Editing a nanobody against a Burkholderiaceae surface antigen domain-containing protein

The binder covers a surface of this Burkholderiaceae surface antigen domain-containing protein where helices, strands and loops come together, mixing aromatic and aliphatic side chains with polar ones. The binder is a nanobody of 123 residues. All structures and outcomes here are model predictions, not experimental findings.

Target sequence: MPSLHRAPARACIRTTVAVAFAAASAGAFAANLGFLNNTPITYMKQRDLQALNKAAQTALDTKKDGESLDWNNEGTGNTVAINGTVTPHETFDSDGLKCRKITLVANAKGQTQTWAPTACKQADGKWKLKKQ

Starting nanobody: QVQLQESGGGLVQAGGSLRLSCTTSGLDFIGGVLSWFRQAPGEEREFVGAILWLDGSTDYADSVKGRFTISRDNAKNTFYLQMNSLKTEDTAVYYCAASYRARAYYPGGPDYWGQGTQVTVSS

Co-folded model of the target and the binder:
Amino acid sequence: MPSLHRAPARACIRTTVAVAFAAASAGAFAANLGFLNNTPITYMKQRDLQALNKAAQTALDTKKDGESLDWNNEGTGNTVAINGTVTPHETFDSDGLKCRKITLVANAKGQTQTWAPTACKQADGKWKLKKQ
Amino acid sequence: QVQLQESGGGLVQAGGSLRLSCTTSGLDFIGGVLSWFRQAPGEEREFVGAILWLDGSTDYADSVKGRFTISRDNAKNTFYLQMNSLKTEDTAVYYCAASYRARAYYPGGPDYWGQGTQVTVSS
Repeated sequence: MPSLHRAPARACIRTTVAVAFAAASAGAFAANLGFLNNTPITYMKQRDLQALNKAAQTALDTKKDGESLDWNNEGTGNTVAINGTVTPHETFDSDGLKCRKITLVANAKGQTQTWAPTACKQADGKWKLKKQ
Repeated sequence: QVQLQESGGGLVQAGGSLRLSCTTSGLDFIGGVLSWFRQAPGEEREFVGAILWLDGSTDYADSVKGRFTISRDNAKNTFYLQMNSLKTEDTAVYYCAASYRARAYYPGGPDYWGQGTQVTVSS
């Protein structure tokens, strides 16, 4: 079972070298992803994205075209409140797969962000984004 | 558990082109931010570019803008780094990385990393 989990540098209290590695790692990752600034997605952490993903999978499986499912990030541990809707609205076949266009909405800090990807149900029952 | 694996590295002449691939597994439908980093010998690992998995939005380091392009194939769980007009200073180990923290800045860096692929640009 391979793990891609990044092990933090072993920065223990007694090791100044470990502190230096942590500082160097922070410096190496100070890249600016400016296209993400000031949008609701910038407030989302892993558990918030998982909440949105779970809502989207549920809506794709259970909602009619045009029928919305509300979602929020309650219980994720994020102090920024995030909520929105997920709405499937175009169901069709492509390459033998059931596909649906779905509108995803996230609201945070008075701002709204919307995505409208297409997802197709795979043989294993999971929905994956269709190339657009 | 997210897994990332780079491929496509190698030796190329200056002015040439190379395409790197990063095959992913364990990413959720939403996916977060996928990125490329590189590390030259004796240097710190530096950001090259990133793609937001959900909508395909990209951004790049100034040193590679106009020469490098990130793209994705969601059906294959793969994203790419197309490197054109390569220079000797592009020589490095290239890493793909993933983070569910869709923030512009990540203290400590991305959550998941591949093992790296060597790119060597000769003059």

Numbering runs sequentially along each chain and follows no antibody scheme. Each variant is built from, and compared with, the best design so far, called the incumbent.

1. Q: What does T58A do in CDR2? A: The variant is predicted to bind better and becomes the incumbent. Threonine and alanine both only graze target Phe35, so the contacts do not explain the gain.

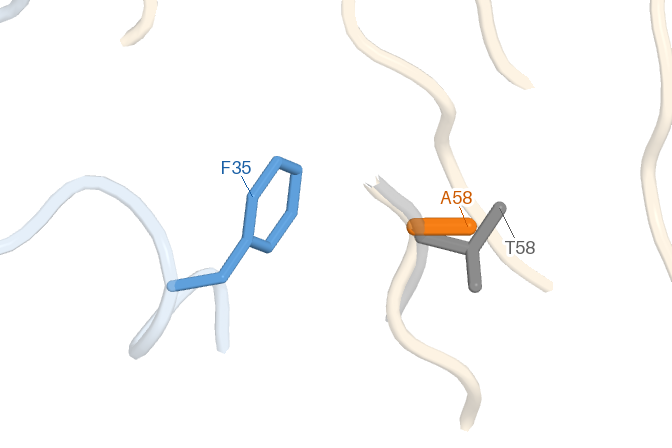
T58A beside target Phe35, with the old side chain gray, the new one orange and target residues blue, as in all the close-ups. In every panel, a dashed line is a polar contact in that particular model; the text follows the consensus of the predictions, so the two can differ.

2. Q: How does F29S in CDR1 fare with D59E in CDR2 and Y106F in CDR3? A: The variant is predicted to bind worse and is dropped. Binder Phe29 lies against target Ala56, Lys128 and Leu129, whereas serine finds no lasting contact. Glu59 adds hydrogen bonds to the backbone of target Gly34 and Phe35, Phe106 moves from target Phe29 and Ala30 to Ala31 and Leu33, and the pose shifts. Losing the ring at position 29 may outweigh the new bonds, though no edit is isolated.

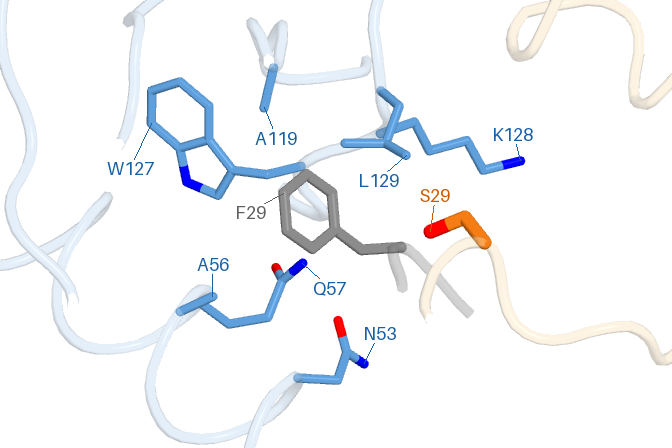
F29S with target Asn53, Ala56, Trp127, Lys128 and Leu129 among the residues drawn.

3. Q: What follows from L52Y in CDR2 with G108E and P110Y in CDR3? A: Together they are predicted to destabilize the complex, and the incumbent stays. Binder Tyr52 keeps leucine's contact with target Ile41 and adds Phe35. Glu108 loses glycine's faint touch on target Phe29, while Tyr110 brushes target Leu33, where proline had no stable partner. These contacts offer no clear cause.

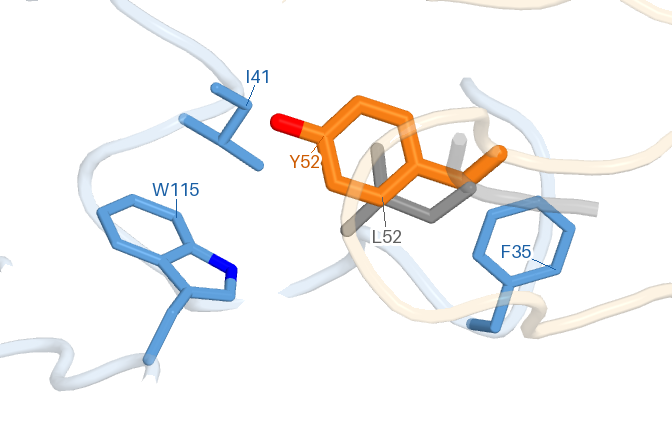
L52Y with target Phe35, Ile41 and Trp115.

4. Q: What happens with D59F alone? A: Predicted binding is far weaker, and the edit is discarded. Binder Asp59 rests against target Phe35, so a second ring might seem a natural partner, but the variant yields no reliable pose. The site may need a smaller or charged side chain.

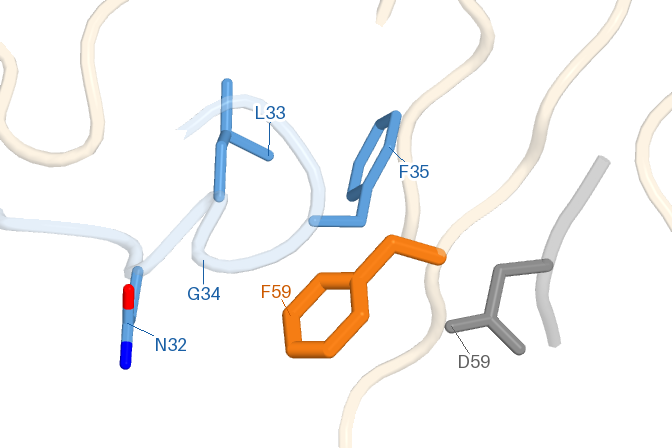
D59F with target Asn32, Leu33, Gly34 and Phe35.

5. Q: How do D28E, W53Y and Y106G, one in each CDR, work together? A: The variant is predicted to bind more weakly and is set aside. Binder Glu28 trades aspartate's contact with target Asn53 for a hydrogen bond to Gln50, and Tyr53 meets target Leu129 more fully than tryptophan does. Gly106, however, gives up tyrosine's packing on target Phe29 and Ala30. That loss is a plausible cause, but the edits cannot be separated.

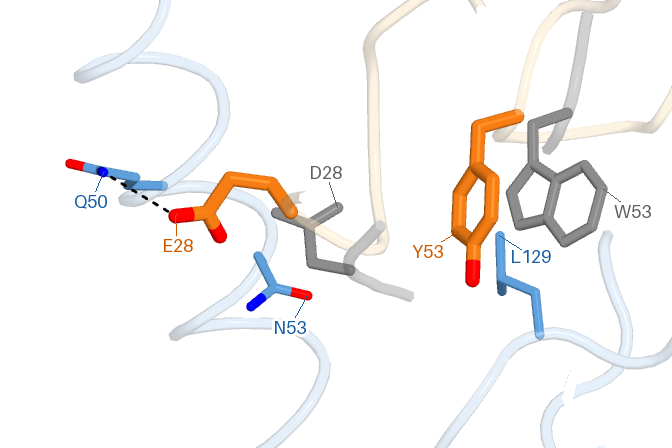
D28E and W53Y with target Gln50, Asn53 and Leu129.

6. Q: What about A50I and D55Y in CDR2 with Y100L in CDR3? A: The variant is predicted to bind far worse and is not kept. In the incumbent, Ala50 skims target Leu33 and Phe35, Asp55 hydrogen-bonds to target Trp115, and Tyr100 lies on target Gln46 and Leu49. The variant cannot be placed with confidence, so crowding, a lost hydrogen bond and a lost ring all remain possible explanations.

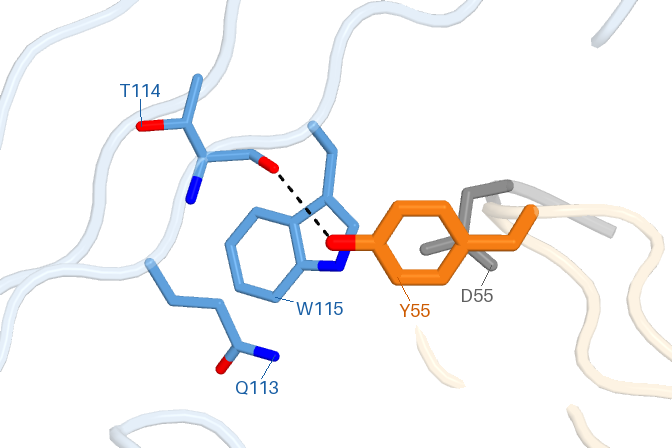
D55Y with target Gln113, Thr114 and Trp115.

7. Q: What comes of L54I and A58T in CDR2 with A102V in CDR3? A: Predicted binding is about the same, so the incumbent stands. Binder Ile54 keeps leucine's contacts with target Leu104, Trp115 and Leu129 and adds Pro117. The restored Thr58 still only grazes target Phe35, and Val102 meets target Ile41 where alanine meets Leu36. These conservative edits may each be neutral, or their effects may cancel.

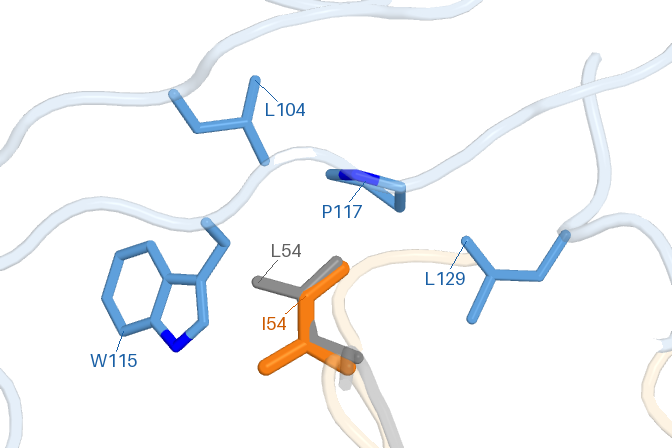
L54I with target Leu104, Trp115, Pro117 and Leu129.

8. Q: What is the effect of L54W? A: The edit is predicted to destabilize the complex greatly and is rejected. Binder Leu54 sits among target Leu104, Trp115 and Leu129, and with tryptophan no dependable pose emerges. This hydrophobic pocket probably has room for leucine or isoleucine but not for a double ring.

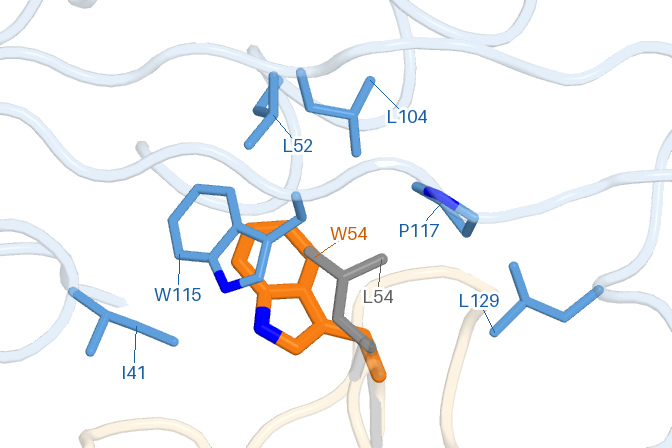
L54W with target Ile41, Leu52, Leu104, Trp115, Pro117 and Leu129.

9. Q: How does G108L fare in CDR3? A: Predicted binding is essentially unchanged, and the incumbent remains. Leucine, like glycine, makes only glancing contact with target Phe29. The added hydrophobic bulk apparently finds little to bury itself against.

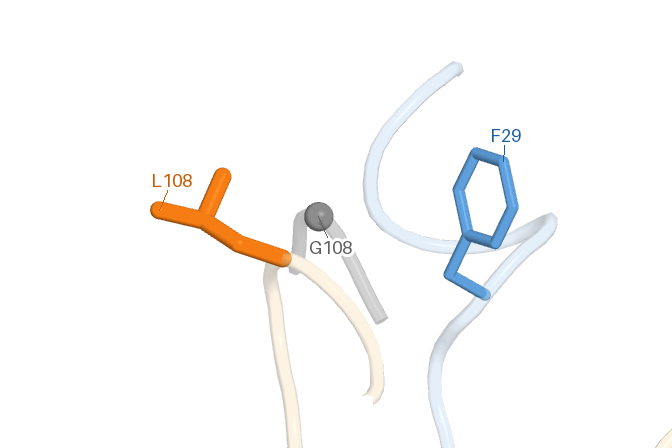
G108L beside target Phe29.

10. Q: What does L52Y do on its own? A: It is predicted to bind far more weakly and is left behind. Binder Leu52 packs against target Ile41, while the tyrosine variant has no trustworthy pose. A rigid ring may fit poorly here. Variant 3 also carries this edit and loses ground, though the contacts do not show why it retains a pose.

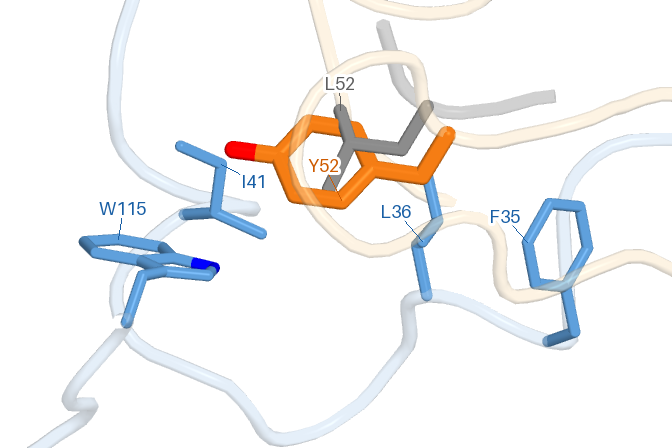
L52Y with target Phe35, Leu36, Ile41 and Trp115.

11. Q: What does I30N do in CDR1? A: The variant is predicted to bind much worse and is dropped. Binder Ile30 lies against Leu52 and Asn53 on a target helix, and with asparagine the placement becomes uncertain. A polar amide is probably a poor substitute for hydrocarbon packing there.

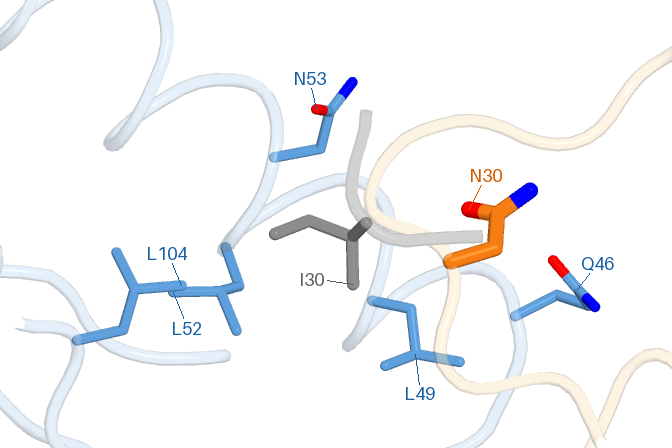
I30N with target Gln46, Leu49, Leu52, Asn53 and Leu104.

12. Q: What is the result of D59N? A: It is predicted to bind worse, so binder Asp59 stays. Asparagine still rests on target Phe35. Elsewhere, binder Phe47 gains contact with target Asn32, and binder Arg101 is no longer near the like-charged target Lys45, but neither change accounts for the loss. Since the amide is close to aspartate in shape, the negative charge may matter.

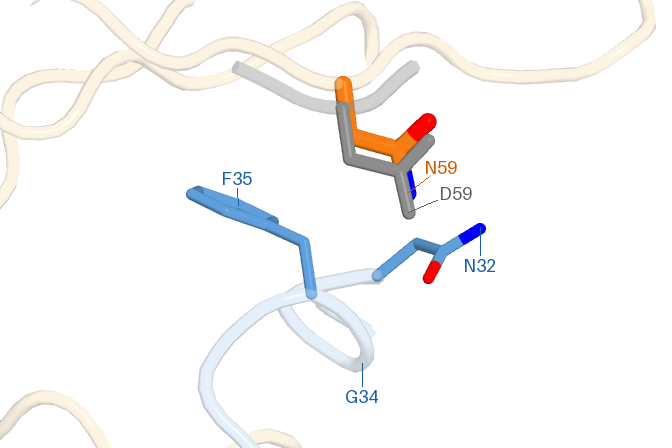
D59N with target Asn32, Gly34 and Phe35.

13. Q: How does V33L in CDR1 combine with L54I and D55E in CDR2? A: The trio is predicted to stabilize the complex, and all three edits pass into the new incumbent. Binder Val33 hardly reaches target Leu36, whereas the longer leucine packs against target Leu33. Ile54 exchanges target Leu104 for Pro117 while keeping Trp115 and Leu129, and Glu55 preserves the hydrogen bond to Trp115. Binder Ala75 also gains a backbone hydrogen bond to target Lys128. Fuller packing may help, but no single edit can take the credit.

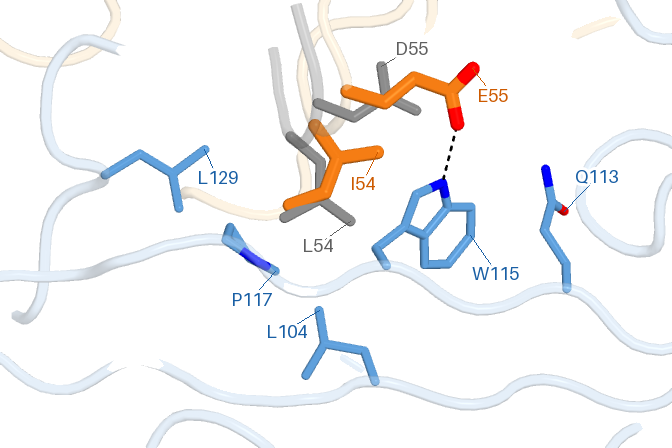
L54I and D55E with target Leu104, Gln113, Trp115, Pro117 and Leu129.

14. Q: What does D28M do in CDR1? A: The variant is predicted to bind more tightly and takes over as incumbent. Aspartate touches target Asn53, while methionine extends along the helix to Leu49 and Gln50 as well. Next door, binder Phe29 loses target Gln57 but gains Ala119, Trp127 and a backbone hydrogen bond to Asn53. A flexible, nonpolar side chain seems to suit this helix face and may help its neighbour settle.

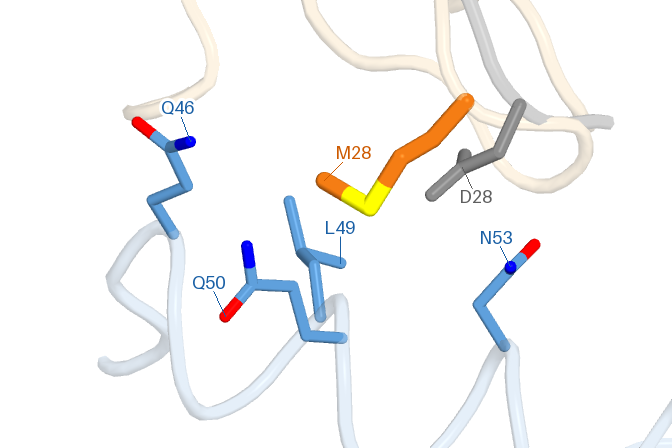
D28M with target Gln46, Leu49, Gln50 and Asn53.

15. Q: What happens with I54W in this background? A: Predicted binding is far worse, and binder Ile54 is retained. Isoleucine nestles against target Trp115, Pro117 and Leu129, but tryptophan again leaves the pose unresolved. The agreement with variant 8 supports a size limit in this pocket.

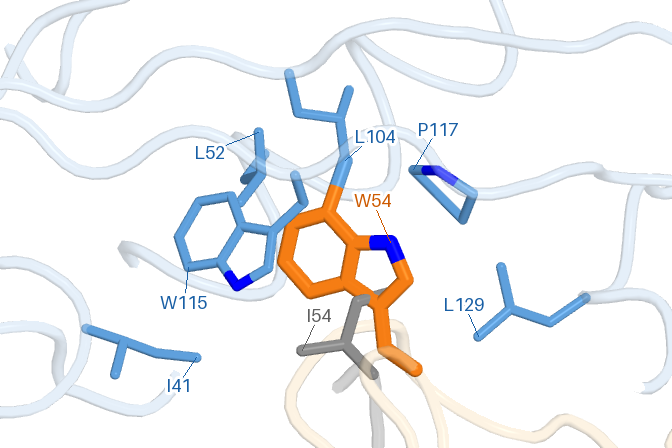
I54W with target Ile41, Leu52, Leu104, Trp115, Pro117 and Leu129.

16. Q: What follows from W53E in CDR2? A: The edit is predicted to destabilize the complex severely and is discarded. Both side chains only brush target Leu129. Nearby, binder Ile54 loses target Pro117 and binder Ala75 loses its bond to target Lys128, although binder Asn74 and Asn77 form new hydrogen bonds. Direct contact explains little, so tryptophan may instead support the shape of its own loop.

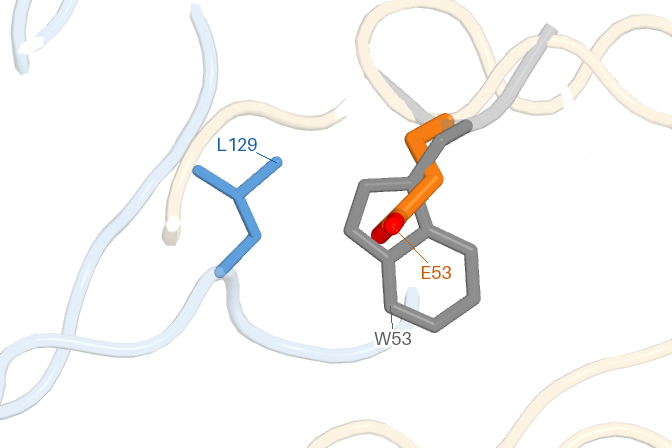
W53E beside target Leu129.

17. Q: How does I30L fare? A: It is predicted to bind more weakly, and the incumbent holds. Leucine keeps isoleucine's contacts with target Leu52 and Asn53 and adds Leu104 and Leu129. However, binder Ile54 loses target Pro117, binder Glu55 loses its hydrogen bond to target Trp115, and binder Asp73 leaves target Lys131. The different branching may buy local contact at the expense of neighbouring loops.

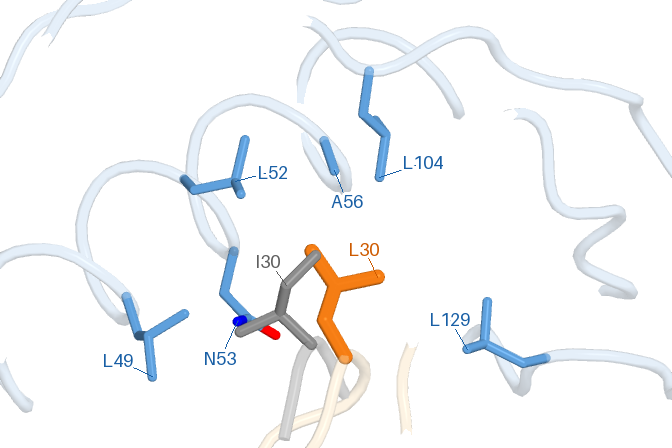
I30L with target Leu49, Leu52, Asn53, Ala56, Leu104 and Leu129.

The best design overall is variant 14, carrying D28M, V33L, L54I, D55E and T58A. It is predicted to bind far better than the starting nanobody, and its interface is modelled with confidence.

Final nanobody: QVQLQESGGGLVQAGGSLRLSCTTSGLMFIGGLLSWFRQAPGEEREFVGAILWIEGSADYADSVKGRFTISRDNAKNTFYLQMNSLKTEDTAVYYCAASYRARAYYPGGPDYWGQGTQVTVSS

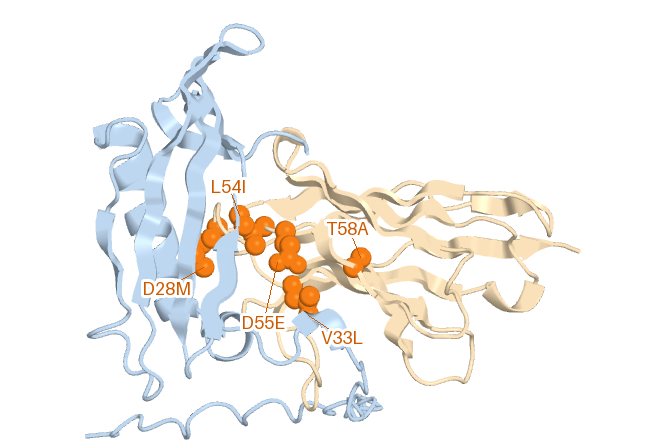
The final complex, with the target pale blue, the binder pale orange and side chains that differ from the start shown as orange spheres.

What does this target want from a binder? The predictions favor nonpolar side chains of well-matched shape. In CDR1, that means methionine at 28 along target Leu49, Gln50 and Asn53, and isoleucine at 30 against target Leu52. The best design also keeps phenylalanine at 29 by target Trp127 and Leu129, and has leucine at 33, though neither is tested alone.

In CDR2, the predictions favor leucine at 52 against target Ile41, tryptophan over glutamate at 53, and isoleucine or leucine at 54 beside target Trp115. Alanine is preferred at 58 and aspartate at 59, while either acidic residue at 55 can hydrogen-bond to target Trp115. Binder Tyr100, Tyr105 and Tyr106 complete the modelled interface, with framework Phe37, Arg45 and Trp113 gathered around target Phe29.

The predictions argue against tyrosine at binder position 52, tryptophan at 54, phenylalanine or asparagine at 59, and asparagine or even leucine at 30. They favor new contacts that leave the neighbouring ones largely intact.